Interviewer: How does a nanobody grip a surface where charged side chains, which favor water, lie among greasy ones on helices and loops? That is the problem posed by our target, the His-Xaa-Ser system protein HxsD from Pasteurellaceae.

The target sequence is: MSILDKNSIDIINIEGNQCFLIITDHLEWNDEHLYFLKDKLNLYLYYLESGEVYLNTSEAKEKEMVIKLICKFKPRKYDMIILNNIKDALKTQNVDFIYEIAIK

The starting nanobody is: QVQLQESGGGLVQAGGSLRLSCTTSGFTSPSRSVSWFRQAPGEEREFVGAILRFYDVTYYADSVKGRFTISRDNAKNTFYLQMNSLKTEDTAVYYCAALALRNSGGGSRTSILYWGQGTQVTVSS

Designer: Every structure and outcome here comes from computational prediction, unconfirmed by experiment. Residues are numbered sequentially along each chain, not by an antibody scheme. Each variant is compared with the parent, the best design so far. The starting nanobody has no reliably predicted position on the target.

Interviewer: Gain, loss or no change from Tyr55→Leu, in the binder's CDR2?

Designer: A predicted gain, and this becomes the parent. A defined complex appears, with the leucine against target Asn42, Leu45 and Tyr46. A smaller nonpolar side chain seems to fit this helical patch better.

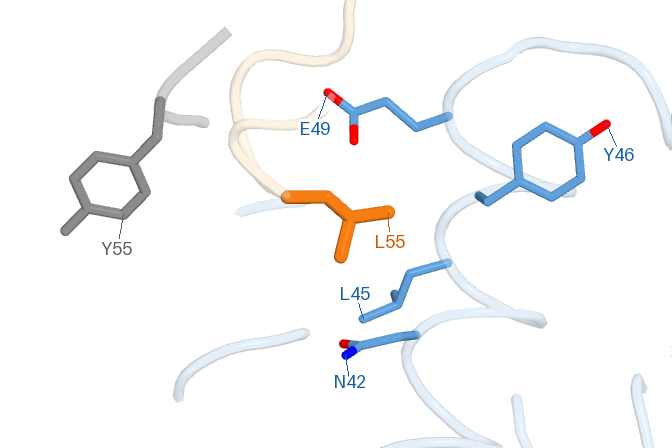
Tyr55→Leu, with the old binder overlaid on the new pose, shows the old side chain in gray, the new in orange, and target Asn42, Leu45, Tyr46 and Glu49 in blue. The close-ups each come from a single predicted structure, whose polar contacts are dashed; the text counts only contacts that most of the models share.

Interviewer: Does pairing Leu52→Ile with Leu55→Tyr in CDR2 make a stronger binder or a weaker one?

Designer: A far weaker one, by prediction. The parent's Leu52 rests on target Tyr46, Glu49 and Ser50, whereas this variant has no dependable placement. Restoring Tyr55 could explain that alone, so isoleucine's effect is unknown.

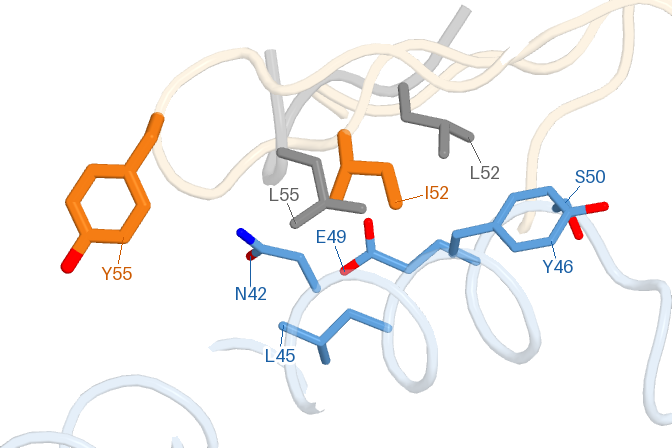
Leu52→Ile and Leu55→Tyr appear with target Asn42, Leu45, Tyr46, Glu49 and Ser50.

Interviewer: Is Leu52→Arg enhancing, neutral or detrimental?

Designer: Severely detrimental to predicted affinity. No convincing complex remains. Although target Glu49 offers an opposite charge, arginine probably cannot replace leucine's compact packing.

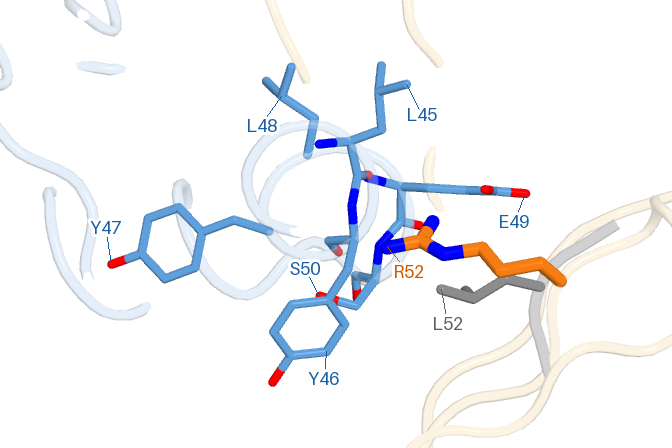
Leu52→Arg is overlaid on the parent's pose beside target Tyr46, Glu49 and Ser50.

Interviewer: Next door, is Arg53→Lys a gain, a loss or no change?

Designer: Essentially no predicted change, so the parent stays. Both residues hydrogen-bond to target Glu49 through their backbone, and both are long and positively charged.

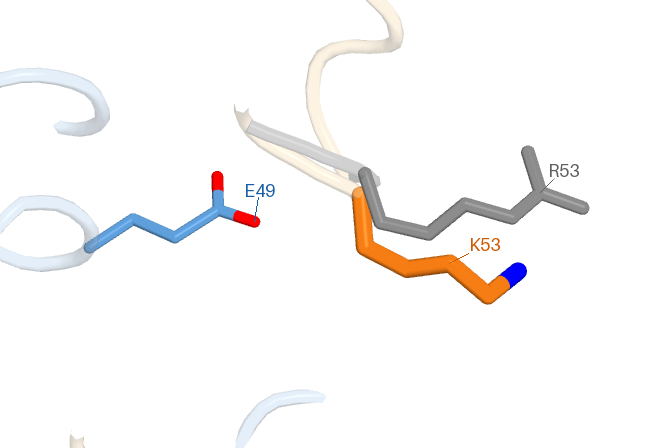
Arg53→Lys is shown with target Glu49.

Interviewer: Stronger or weaker with Leu55→Ile?

Designer: Much weaker in the prediction, with no settled pose. Isoleucine is just as greasy but branches nearer the backbone, so the fit against target Asn42, Leu45 and Tyr46 apparently depends on shape.

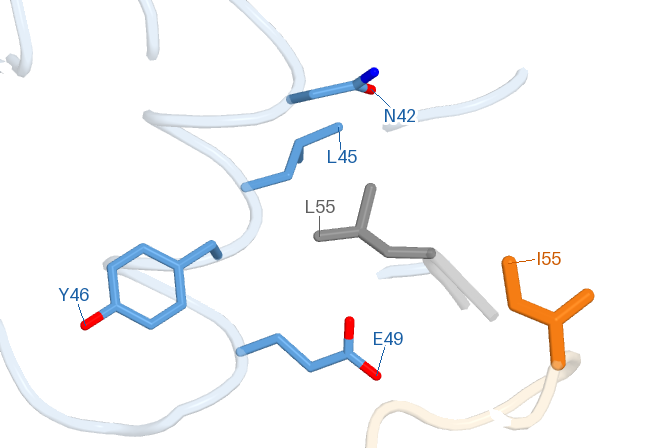
Leu55→Ile is overlaid on the parent's pose near target Asn42, Leu45 and Tyr46.

Interviewer: How would you classify Phe54→Thr together with Leu55→Asn?

Designer: Highly detrimental to modelled binding. The parent's Phe54 lies against target Leu45 and Gln93, its backbone bonding to Glu49, but the variant cannot be placed reliably. Both substitutions trade hydrophobic surface for polar groups, and neither can be blamed separately.

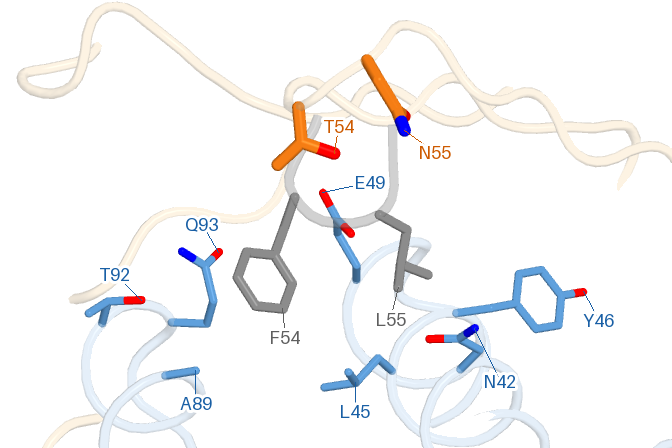
Phe54→Thr and Leu55→Asn are overlaid on the parent's pose by target Leu45, Tyr46, Glu49 and Gln93.

Interviewer: Gain or loss from Tyr59→Pro in CDR2 with Leu101→Pro in CDR3?

Designer: A computed gain, and both carry forward. Position 59 still meets target Tyr46, while Pro101 only grazes target Asn94, where leucine packed. Binder Phe47 leaves Tyr46, but Arg109 gains packing on target Glu64, and hydrogen bonds form from Ser111 to Asn94 and from Leu55's backbone to target Glu49. The prolines may set the loops' shapes, though this variant cannot divide the credit.

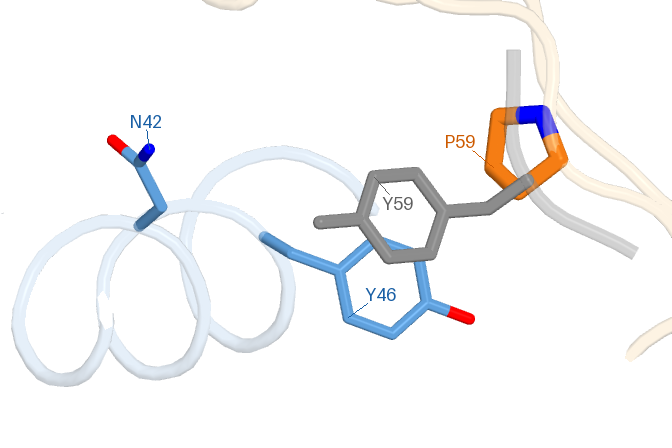
Tyr59→Pro appears with target Asn42 and Tyr46.

Interviewer: Is the Arg53→Ile variant stronger or weaker than this parent?

Designer: Predicted to be far weaker. The pose becomes uncertain, and with it the backbone bond to target Glu49. Since lysine is tolerated, isoleucine's early branching or lack of charge may be responsible.

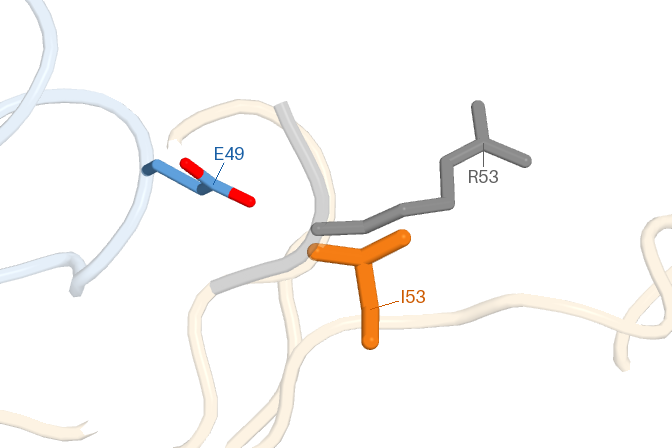
Arg53→Ile is shown with target Glu49.

Interviewer: In CDR3, is Arg109→His enhancing, neutral or detrimental?

Designer: Detrimental to expected affinity. Arginine's packing and salt bridge with target Glu64 disappear, and binder Ile112 leaves target Glu62. Backbone bonds from His109 and Thr110 to target Asn94 apparently fail to compensate.

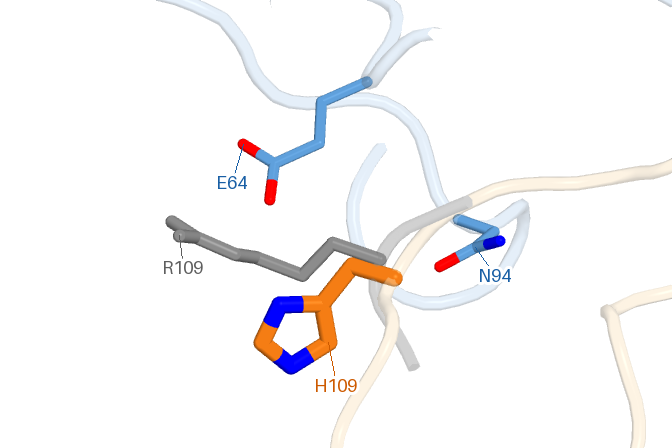
Arg109→His appears with target Glu64 and Asn94.

Interviewer: Gain, loss or no change from Leu52→His?

Designer: A large predicted loss, leaving no trustworthy pose. Like arginine, histidine brings polarity and a different shape to the spot against target Tyr46, Glu49 and Ser50, and either could spoil the fit.

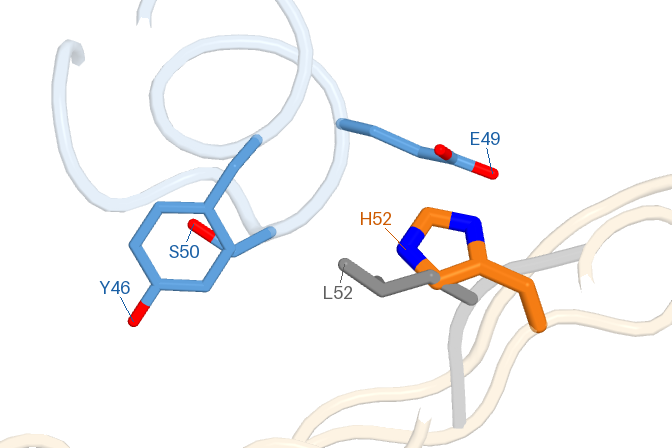
Leu52→His is overlaid on the parent's pose beside target Tyr46, Glu49 and Ser50.

Interviewer: Does Arg32→Ala in CDR1 strengthen or weaken binding?

Designer: Neither; predicted binding is about equal, and the parent stays. Neither residue touches the target consistently, and binder Phe54 loses contact with target Leu45 at no evident cost.

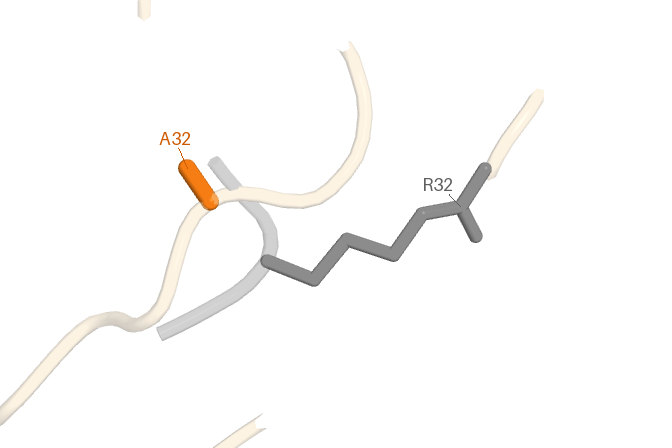
Arg32→Ala has no target residue near enough to draw.

Interviewer: How would you classify reverting Pro101→Leu alone?

Designer: Strongly detrimental in the prediction. Leucine regains its packing on target Asn94, yet binder Arg109 stops packing on target Glu64. This isolates a benefit of Pro101, probably from shaping CDR3, since it hardly contacts the target itself.

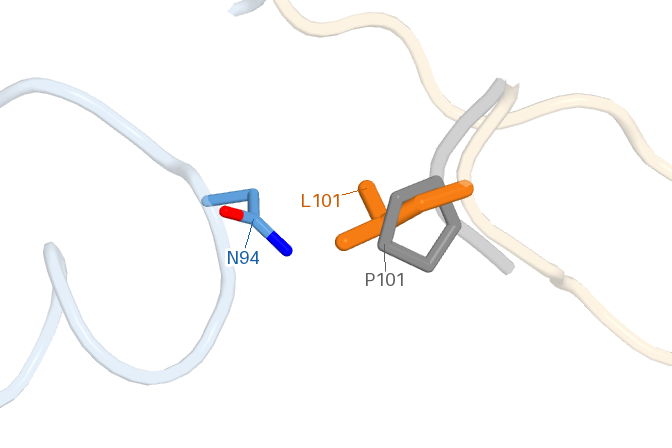
Pro101→Leu is shown with target Asn94.

Interviewer: Is Arg109→Asp a gain or a loss?

Designer: A predicted loss. The salt bridge gives way to a negative charge near target Glu64, which presumably repels it, and binder Ser111 loses its bond to target Asn94.

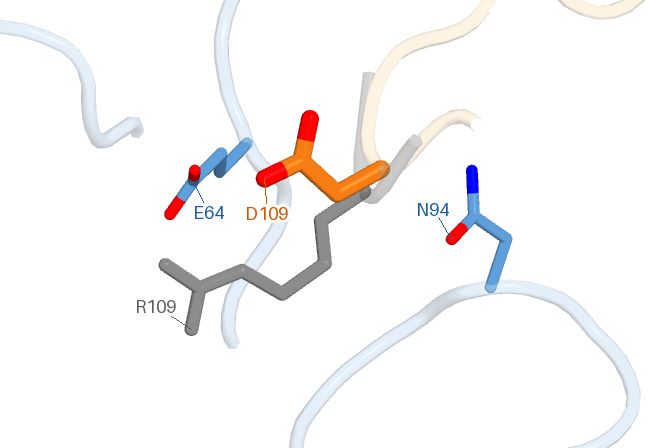
Arg109→Asp appears with target Glu64 and Asn94.

Interviewer: Stronger or weaker with Asp56→Gly in CDR2?

Designer: Stronger as modelled, making it the new parent. Neither residue has a lasting target contact, so direct contacts don't explain this. Elsewhere, binder Phe47 regains target Tyr46, Arg109 bonds to target Met65's backbone, and Phe54 leaves target Leu45. Glycine may ease the loop's turn, or losing a negative charge may suit this acidic site.

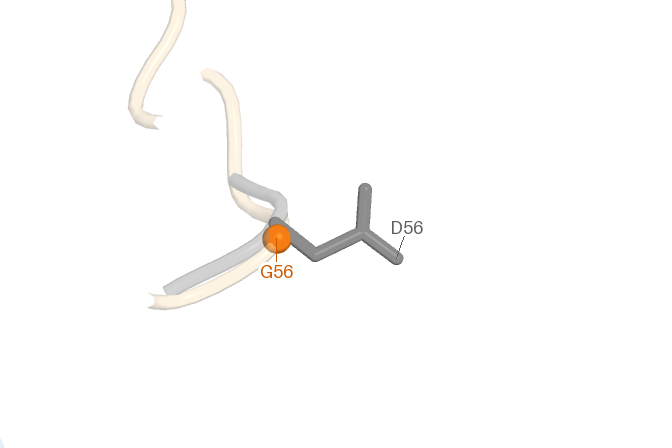
Asp56→Gly has no target residue within drawing range.

Interviewer: Is Leu113→His in CDR3 enhancing, neutral or detrimental?

Designer: Very detrimental to computed affinity. Leucine sits on target Gly51 and Tyr54. Histidine keeps those contacts and adds hydrogen bonds to the backbone of target Glu49 and Gly51, but packing shifts around binder Phe47, Phe54 and Leu55. Burying a polar ring may cost more than those bonds repay.

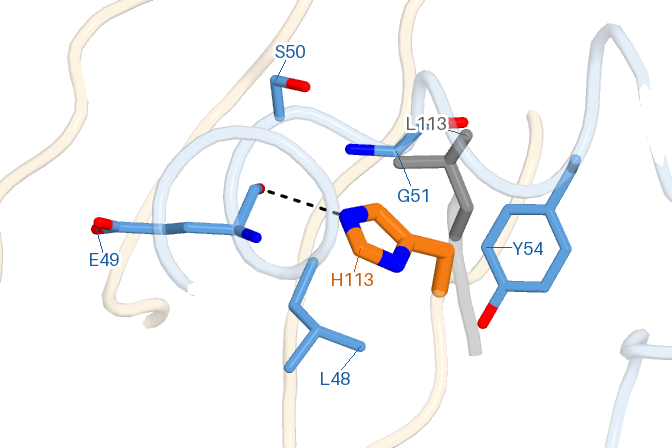
Leu113→His appears with target Glu49, Gly51 and Tyr54.

Interviewer: Gain, loss or no change from Pro59→Glu plus Leu113→Trp?

Designer: A heavy predicted loss, with no credible complex. Glutamate puts charge where proline meets target Tyr46, and tryptophan may crowd target Gly51 and Tyr54. Either or both could be responsible.

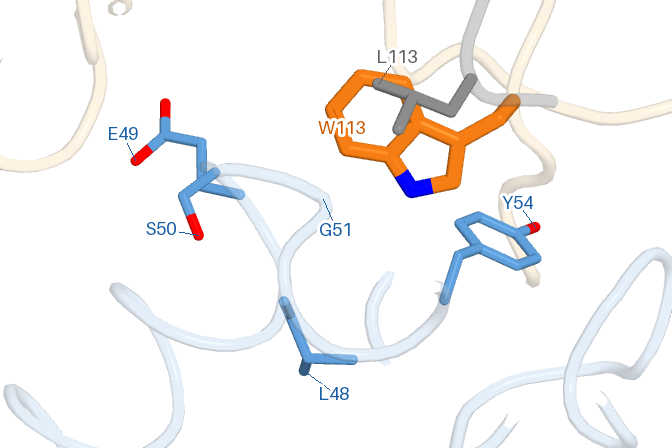
Leu113→Trp is shown with target Glu49, Gly51 and Tyr54.

Interviewer: Does Ser111→Asn in CDR3 give a stronger binder or a weaker one?

Designer: A stronger one by prediction, and it carries forward. Asparagine keeps serine's hydrogen bond to target Asn94, packs against that residue and also bonds to target Gln93's backbone. Its longer reach seems to outweigh binder Arg109's lost bonds to target Met65 and Asn94.

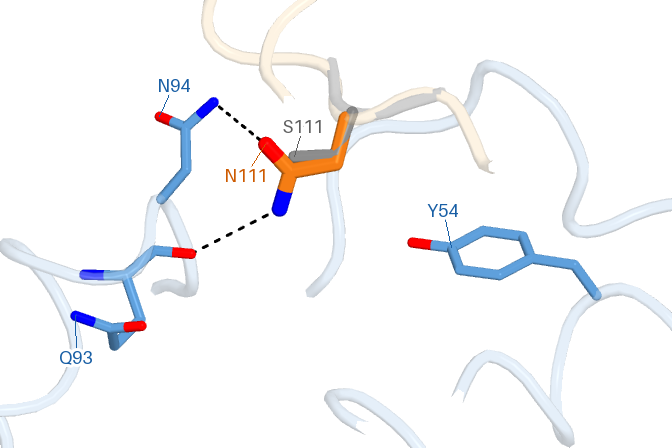
Ser111→Asn appears with target Tyr54, Gln93 and Asn94.

Interviewer: How would you classify Leu55→Tyr in this parent?

Designer: Detrimental to predicted binding. A pose survives, but tyrosine keeps neither the packing on target Leu45 and Tyr46 nor the backbone bond to Glu49. Binder Phe54 also loses its Glu49 bond, and Val57 replaces Phe47 and Pro59 against Tyr46, suggesting that the larger ring displaces CDR2.

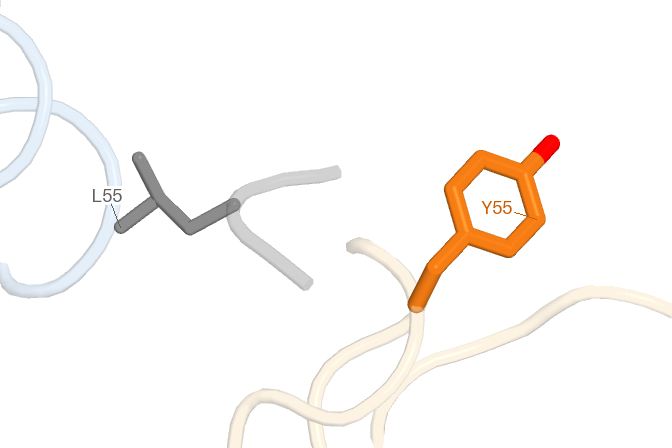
Leu55→Tyr is shown with the old binder overlaid on the new pose and no target residue close enough to draw.

Interviewer: Gain, loss or no change from Phe54→Leu?

Designer: A large computed loss. Leucine retains the backbone bond to target Glu49 and contact with Gln93, but misses Ala89 and Leu90. The aromatic ring seems necessary to span that helical surface.

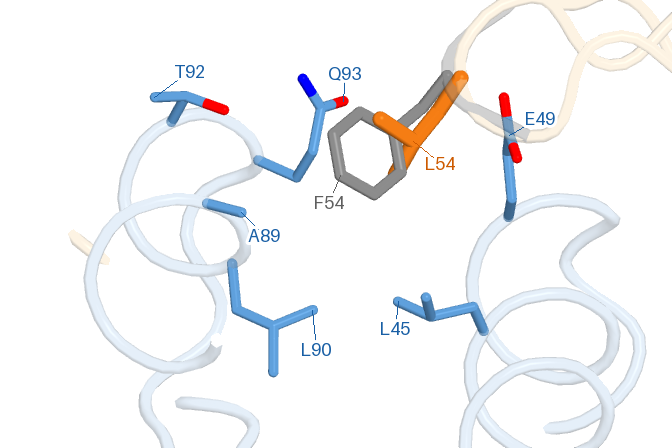
Phe54→Leu appears with target Glu49, Ala89, Leu90 and Gln93.

Interviewer: Which design ranks highest overall?

Designer: The one carrying Tyr55→Leu, Asp56→Gly, Tyr59→Pro, Leu101→Pro and Ser111→Asn. It ranks far above the start, with a confidently predicted interface.

Its sequence is: QVQLQESGGGLVQAGGSLRLSCTTSGFTSPSRSVSWFRQAPGEEREFVGAILRFLGVTPYADSVKGRFTISRDNAKNTFYLQMNSLKTEDTAVYYCAALAPRNSGGGSRTNILYWGQGTQVTVSS

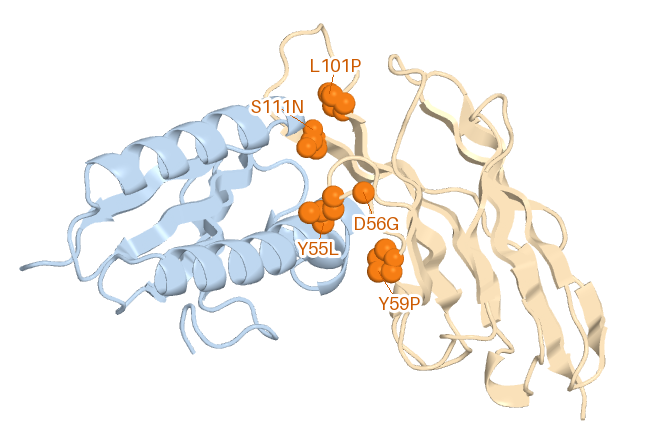
The whole final complex shows the target in pale blue and the binder in pale orange, with side chains that differ from the start as orange spheres.

Interviewer: What does this target want from a binder?

Designer: The predictions favor closely fitted hydrophobic side chains in CDR2: leucines at 52 and 55 around target Tyr46, and phenylalanine at 54 against target Ala89, Leu90 and Gln93. The backbone of binder residues 53 to 55 bonds to target Glu49, with arginine or lysine acceptable at 53.

In CDR3, they favor arginine at 109 beside target Glu64, asparagine at 111 for target Gln93 and Asn94, and leucine at 113 on target Gly51 and Tyr54. Binder Gly56 and Pro101 seem to help indirectly, while Pro59's own contribution is unresolved. Framework Phe37, Arg45 and Trp115 cover the target's Leu55, though no variant tests them.

They disfavor arginine or histidine at 52, isoleucine at 53 or 55, tyrosine at 55, removing the ring at 54 or the positive charge at 109, and histidine at 113, even though it adds hydrogen bonds.